The target is a glycerophosphoryl diester phosphodiesterase from Salinimicrobium.

Target sequence: MRSITELSNPNVQVIGHRGHVSAYPENSIEGFISAVALGADALEMDLVISKDHQVVVSHEPYMKASYMISPEGKRINKNGERDYNLYEMPYDSIQQYILGMLPNAKFRKQRQINTHKPLLTSVLDTVQAFIKHQNLEPVKYYLEIKSDPGEYNIFQPQPEEFAAVVMEIVKEKNLEDQVVLMSFDSNIINTIQNKYPHIKVSYLLYRKGIEKGLRELTIQPEYISPYYKQLKNAQTVTSLQNRGLKVVPWTVNRKNDILNMLNYGVDGIITDYPEPVLKEKNKLSPK

Starting binder: DKKKLKAAIKEIEKAFKNLNKASIKDKSSSSSSDFSFAYKKVDSAISSLSDEEKEFVKEQKSEAKKAIGSSEESFKKFLTWFGIVLIMLEARLE

Predicted structure:
Amino acid sequence: MRSITELSNPNVQVIGHRGHVSAYPENSIEGFISAVALGADALEMDLVISKDHQVVVSHEPYMKASYMISPEGKRINKNGERDYNLYEMPYDSIQQYILGMLPNAKFRKQRQINTHKPLLTSVLDTVQAFIKHQNLEPVKYYLEIKSDPGEYNIFQPQPEEFAAVVMEIVKEKNLEDQVVLMSFDSNIINTIQNKYPHIKVSYLLYRKGIEKGLRELTIQPEYISPYYKQLKNAQTVTSLQNRGLKVVPWTVNRKNDILNMLNYGVDGIITDYPEPVLKEKNKLSPK
Amino acid sequence: DKKKLKAAIKEIEKAFKNLNKASIKDKSSSSSSDFSFAYKKVDSAISSLSDEEKEFVKEQKSEAKKAIGSSEESFKKFLTWFGIVLIMLEARLE
Repeated sequence: MRSITELSNPNVQVIGHRGHVSAYPENSIEGFISAVALGADALEMDLVISKDHQVVVSHEPYMKASYMISPEGKRINKNGERDYNLYEMPYDSIQQYILGMLPNAKFRKQRQINTHKPLLTSVLDTVQAFIKHQNLEPVKYYLEIKSDPGEYNIFQPQPEEFAAVVMEIVKEKNLEDQVVLMSFDSNIINTIQNKYPHIKVSYLLYRKGIEKGLRELTIQPEYISPYYKQLKNAQTVTSLQNRGLKVVPWTVNRKNDILNMLNYGVDGIITDYPEPVLKEKNKLSPK
Repeated sequence: DKKKLKAAIKEIEKAFKNLNKASIKDKSSSSSSDFSFAYKKVDSAISSLSDEEKEFVKEQKSEAKKAIGSSEESFKKFLTWFGIVLIMLEARLE
């Protein structure tokens, strides 16, 4: 039986990936509320832009056939899914698409509910009201901006415009101290750090190595979010932390991987399964 | 008592599943009587919630109720409200 060592961080942030996708549809208000009710420290969500410049919470900038249903209740053709481009649709149209009613083979226990892709403003308002009424501790919002250099002006705006639309909402909601803006696109990370130097960012990395990724940034970010397999041992994590980086891997789902990340002393864990991670984290605190 | 709470959750789940299925087949079949039935189930179940939880539920219900039978946005808000109530009731089971 594997155990947690003294090197583990008792303040590790448990971050619900797209809310609580193992139990509720991804990037849904229901999933976000569920993660908060479980005691997650933070919510991770994905941001895209509609034709009328609303910030929509969605992992893809199009209607993915594997989990979306048309307003008429019909399946979406997989070969044409990218034609349902959210950047070309007003939010009133996006809202009519049905999220959550298709079985999800990856998450067999996910509840089937009729929901929709929400506005960022609606998510923030609902979660903040829930926290207030339940007298819960504030949560952090890890906001992934789905910016892609290959697709500027096709599926999303240029980095400066995308960052500005998101930051308008963050400022209006007085949430600047509660957000971490994330992206795989180094251009938008650099744009945010230049225009909004007080805003915390995390650079997301998948195949690109950490050192190569950091060389693309003009200012060191407060956070780095590598794919968890890039973190080979505790010394890797400690080395990054000694340079002033907070280390927040994704997507950490299996028990052995959760235990490894905790034992390496990471600062946060982005997971599809917040409950198992919370159970292991709670063992770190004195009773 | 937890037995009563489990029974209420099961009744709400059943109502929710029926409404979800009806809305997918034909959104015009969603009516004020379907909403009234769902509200009645929720009202009977929420007695086990704390005063703070009830206030949140009432706030979300008020937003959903403004829109009963009027628009797609109203229907989406109602479904979200129903889902939130179910989540809160399940959390009370510990």

All structures and binding effects here are computed, and only experiments could confirm them.

What does the swap I84H do in the binder's fourth helix, where I84 packs against target I33? Predicted binding is reduced, so the starting design remains the running best. The candidate has no reliable placement on the target, perhaps because polar histidine is a poor partner for a hydrocarbon side chain.

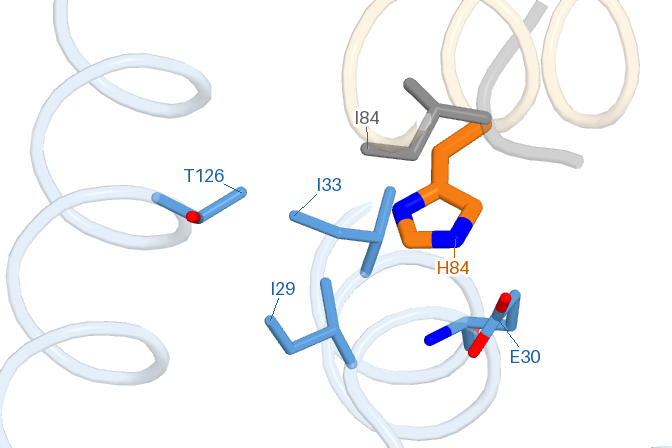
Binder swap I84H near target I29, E30, I33 and T126, with the old side chain gray, the new one orange and target residues blue. Dashes in these pictures mark polar contacts in a single prediction; the text goes by what most predictions agree on, which may be fewer bonds.

How about E13Q+I87Y, when binder E13 in helix 1 forms a salt bridge with target R111 and binder I87 in helix 4 rests on target Y24, E30 and S34? The pair is a predicted loss, with no dependable bound arrangement. Either the missing charge or crowding by tyrosine could be responsible.

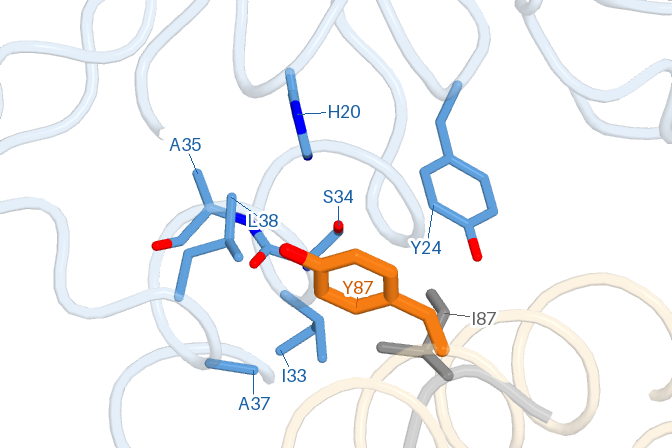
I87Y laid onto the earlier pose, near target Y24, I33, S34 and A37.

Can helix 4 take L79D, where the leucine lies against target N114? This candidate is a poorer predicted binder, and its position on the target is uncertain. Short, charged aspartate probably covers less surface and is costly to shield from water.

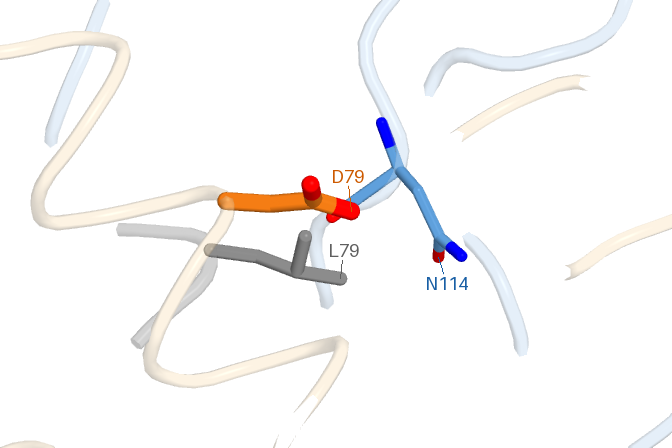
L79D beside target N114.

What follows from E90Q in helix 4, where the glutamate hydrogen-bonds to target Y24 and pairs with target R111? Predicted binding is essentially unchanged, and the swap is not kept. Glutamine retains the hydrogen bond but loses the salt bridge, which suggests that this charge is dispensable here.

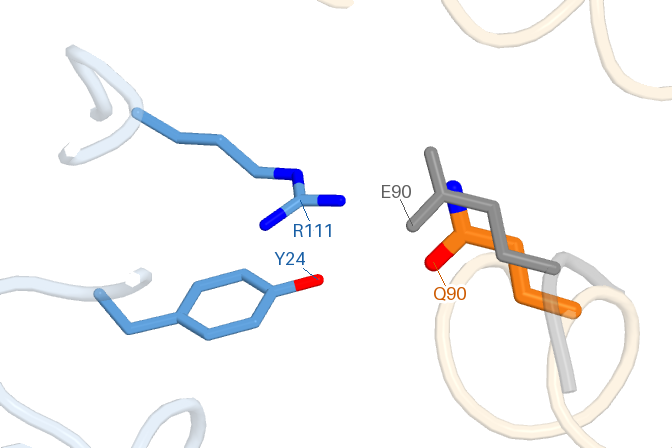
E90Q with target Y24 and R111.

Does D34L matter, given that this helix 2 aspartate has no lasting contact with the target? It brings a large predicted gain and becomes the running best. The leucine makes no lasting contact either, though binder I24 now reaches target I98 and binder I87 reaches target I33, while binder N20 loses its packing. Leucine favors helices more than aspartate does and may steady the fold, but the contacts alone do not explain the gain.

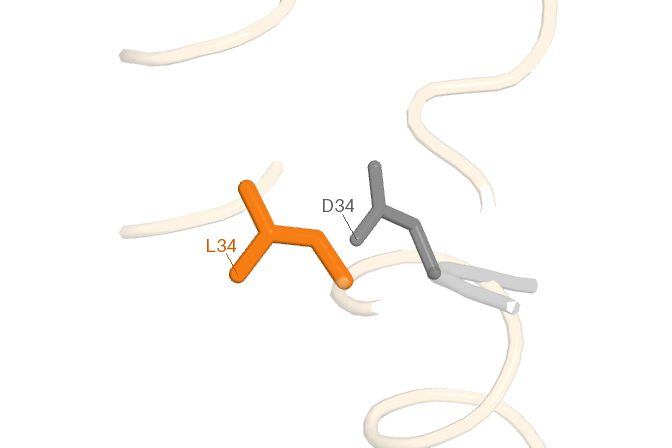
D34L, with the old binder laid onto the new pose and no target residue near enough to draw.

What happens with I24V+M88E, when binder I24 in helix 1 touches target I98 and M101, and binder M88 in helix 4 touches target F130? Predicted binding falls sharply, and no convincing complex emerges. A carboxylate against phenylalanine is a plausible cause, although this candidate cannot separate the two swaps.

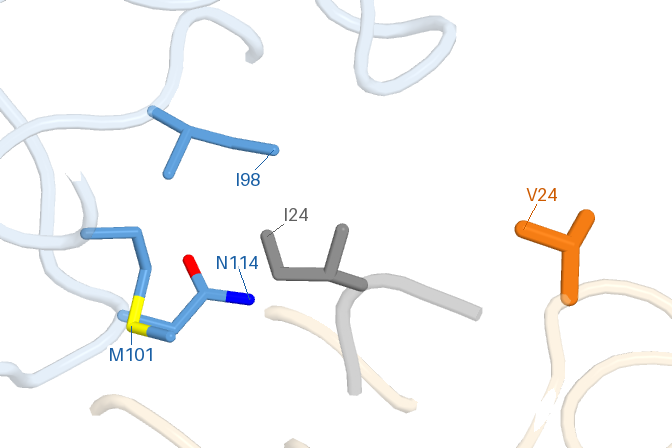
I24V laid onto the earlier pose, with target I98, M101 and N114.

And E53K+E72A, where binder E53 in helix 3 leans on target Q134 and the binder's loop residue E72 grazes target Q96? Together they are expected to hurt considerably. K53 still meets Q134, and A72 has no persistent contact. So little changes at the interface that the cause is unclear, though the binder does become more positive.

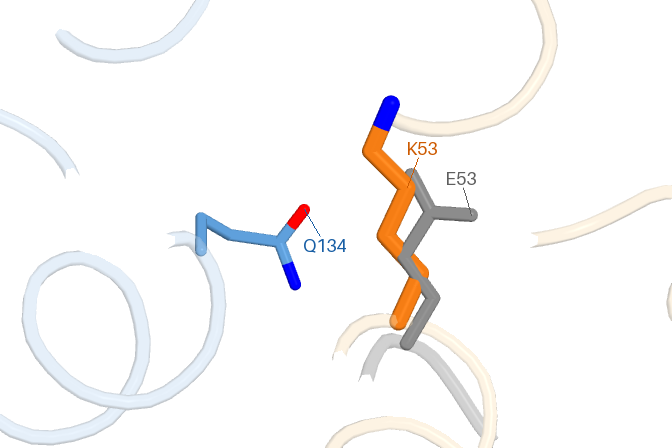
E53K beside target Q134.

How does helix 4 respond to F75L+K76Q, with F75 brushing target N114 and K76 lying on target H116? Predicted binding is improved, making this the running best. L75 has no regular target contact, and binder T80 loosens from target I29. Q76, however, keeps H116, packs against target Q95 and hydrogen-bonds to both its side chain and backbone. An amide can donate and accept hydrogen bonds, which may explain the gain, though F75L could contribute.

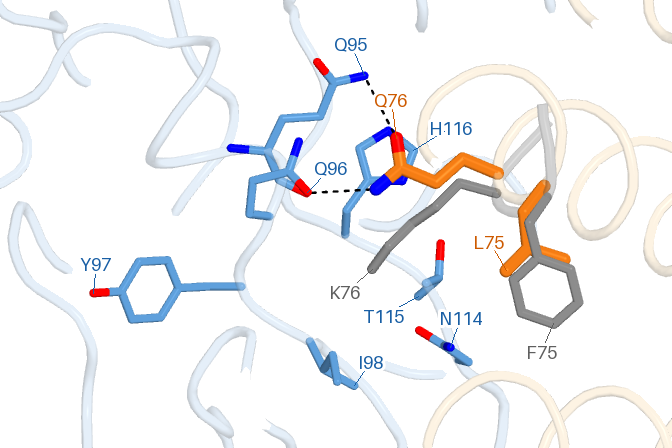
K76Q and F75L near target Q95, Q96, N114 and H116.

What of K21E+E90D, when binder K21 in helix 1 skims target M101 and binder E90 forms its salt bridge with target R111? The result is a large predicted loss, without a trustworthy placement. Aspartate may lack the reach that glutamate and glutamine share, or reversing the charge at 21 may be the problem.

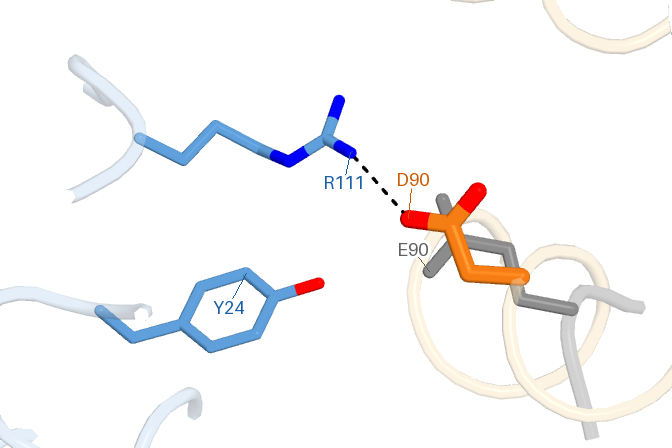
E90D with target Y24 and R111.

How does I24V+T80I fare, with binder I24 now against target I98, M101 and N114, and binder T80 in helix 4 only just reaching target I29 and E30? It is a much better predicted binder, and both swaps enter the running best. V24 keeps all three partners, I80 packs on I29, and binder E63 gains a hydrogen bond to target Q134. Trading threonine's hydroxyl for hydrocarbon plausibly suits I29, although neither swap is tested alone. Valine's acceptability here also points toward M88E as the cause of the earlier loss.

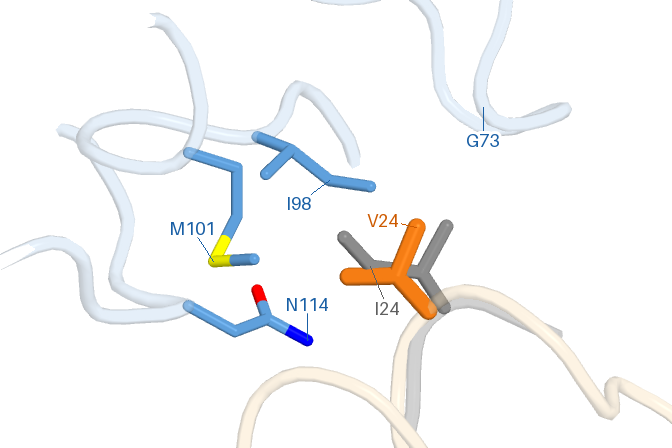
I24V with target G73, I98, M101 and N114.

Where does I80Y+L86N lead, given that these helix 4 residues pack on target I29 and R111, respectively? Predicted binding is greatly reduced, and the candidate finds no well-defined position. Tyrosine may be too large for the site, while asparagine would offer less nonpolar surface to the arginine's long stem.

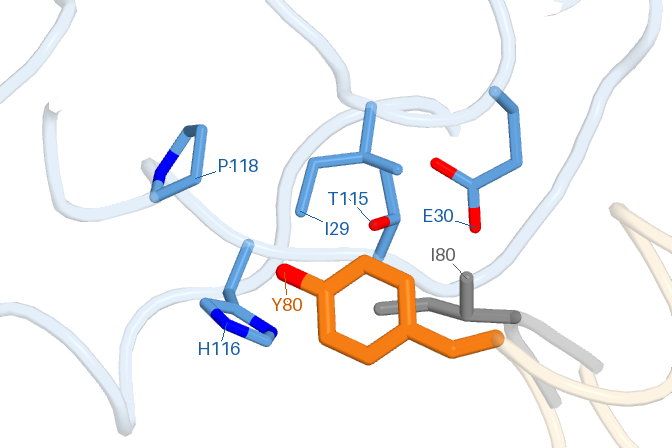
I80Y near target I29, E30, T115 and H116.

What about E73K, at a binder loop position with no stable target contact? This swap is expected to hurt substantially, even though K73 forms a salt bridge with target D92. In helix 3, binder E63, K66 and A67 lose target Q134, H133 and F130, while binder F56 moves onto target A129, F130 and H133. The new ion pair seems to come at the price of a less favorable fit elsewhere.

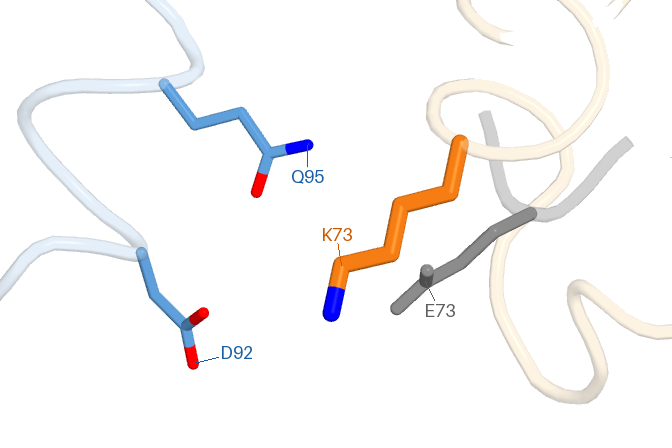
E73K near target D92 and Q95, with the old binder laid onto the new pose.

What comes of F16Y+K40S, when binder F16 in helix 1 sits on target R111 and I113, and binder K40 in helix 2 has no sustained contact? The candidate is a poorer predicted binder. Y16 keeps both partners and S40 gains none, but binder E63 and A67 lose target Q134 and F130. The added hydroxyl or serine's weaker preference for helices might disturb the fit, though the contacts do not say which.

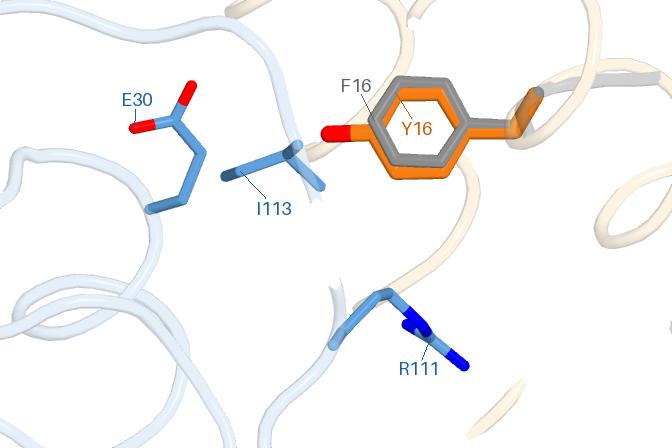
F16Y with target E30, R111 and I113.

Would I9A+K58A make a difference, in helices 1 and 3, where neither residue consistently touches the target? It gives a large predicted loss and no credible bound arrangement. Target contacts offer no explanation, but trimming these side chains may remove support within the binder.

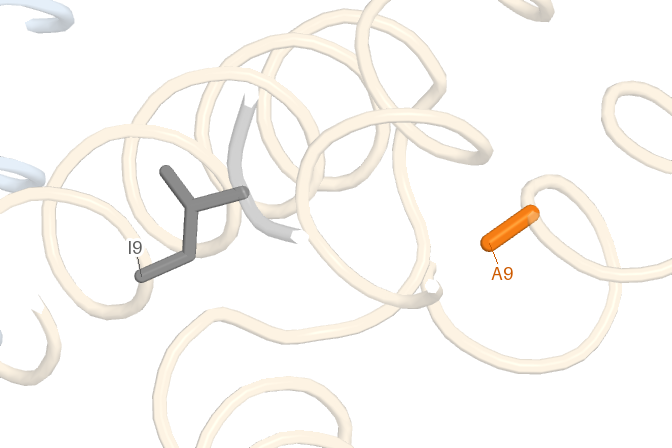
I9A laid onto the earlier pose, with no target residue near enough to draw.

What is the effect of K66R+I87V, with binder K66 in helix 3 against target H133 and binder I87 against target Y24, E30, I33 and S34? Predicted binding drops steeply. V87 keeps its partners, but R66 leaves H133 and the binder shifts. Binder F56 moves onto the target, while binder F16, V24 and K27 lose their contacts with target R111, N114 and P71. Either change in side-chain shape could have unseated it.

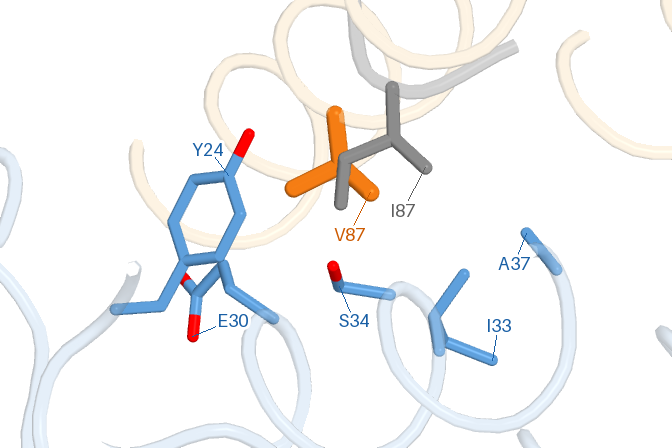
I87V with target Y24, E30, I33, S34 and A37.

How does S74G+Q76K turn out, when the binder's loop residue S74 has no firm target contact and binder Q76 engages target Q95 and H116? The pair is expected to hurt badly. G74 adds no contact, and K76 keeps only H116, losing the hydrogen bonds to Q95. Contacts made by binder K27, E63 and K66 also disappear. This supports a role for glutamine at 76, although glycine may also loosen the loop.

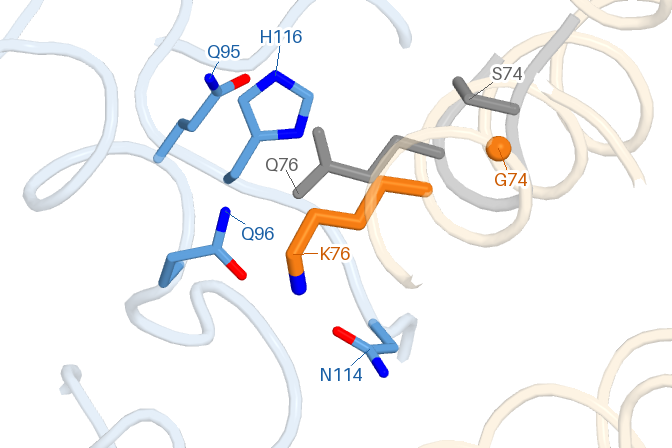
Q76K and S74G near target Q95, Q96, N114 and H116.

The best design overall carries I24V+D34L+F75L+K76Q+T80I. It is a much better predicted binder than the start, with a confidently modelled interface.

Final binder: DKKKLKAAIKEIEKAFKNLNKASVKDKSSSSSSLFSFAYKKVDSAISSLSDEEKEFVKEQKSEAKKAIGSSEESLQKFLIWFGIVLIMLEARLE

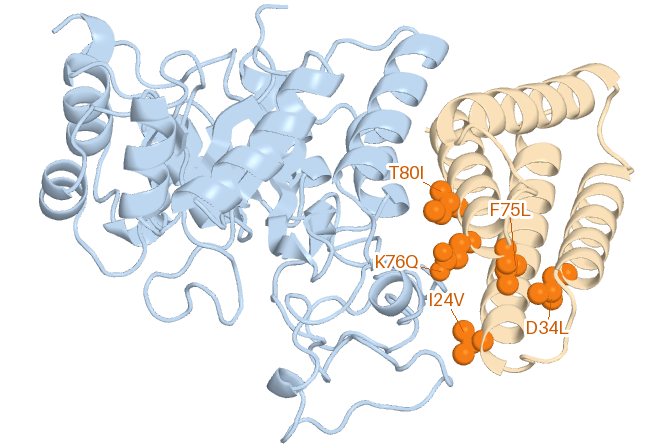
The final complex, with the target pale blue, the binder pale orange and side chains that differ from the start as orange spheres.

For this target, the predictions favor a nonpolar face on binder helix 4: leucines at 79 and 86 against target N114 and R111, isoleucines at 80, 84 and 87 along target I29, I33 and their neighbors, and methionine at 88 on target F130. Glutamine at binder 76 supplies hydrogen bonds to target Q95. Position 90 takes glutamate, with glutamine about as good in the starting design.

On binder helix 1, the favored arrangement has E13 paired with target R111, F16 over R111 and I113, N20 and S23 hydrogen-bonded to target N114, and valine at 24 against target I98 and M101. Binder E63, K66 and A67 hold helix 3 against target Q134, H133 and F130. Away from the interface, leucine is preferred to aspartate at binder 34.

The predictions argue against polar, charged or bulkier residues on the nonpolar face of helix 4, and against adding a salt bridge that displaces other contacts. They also suggest caution in trimming side chains just because they do not touch the target. Since many swaps come in pairs, these preferences are firmest where a swap is tested alone.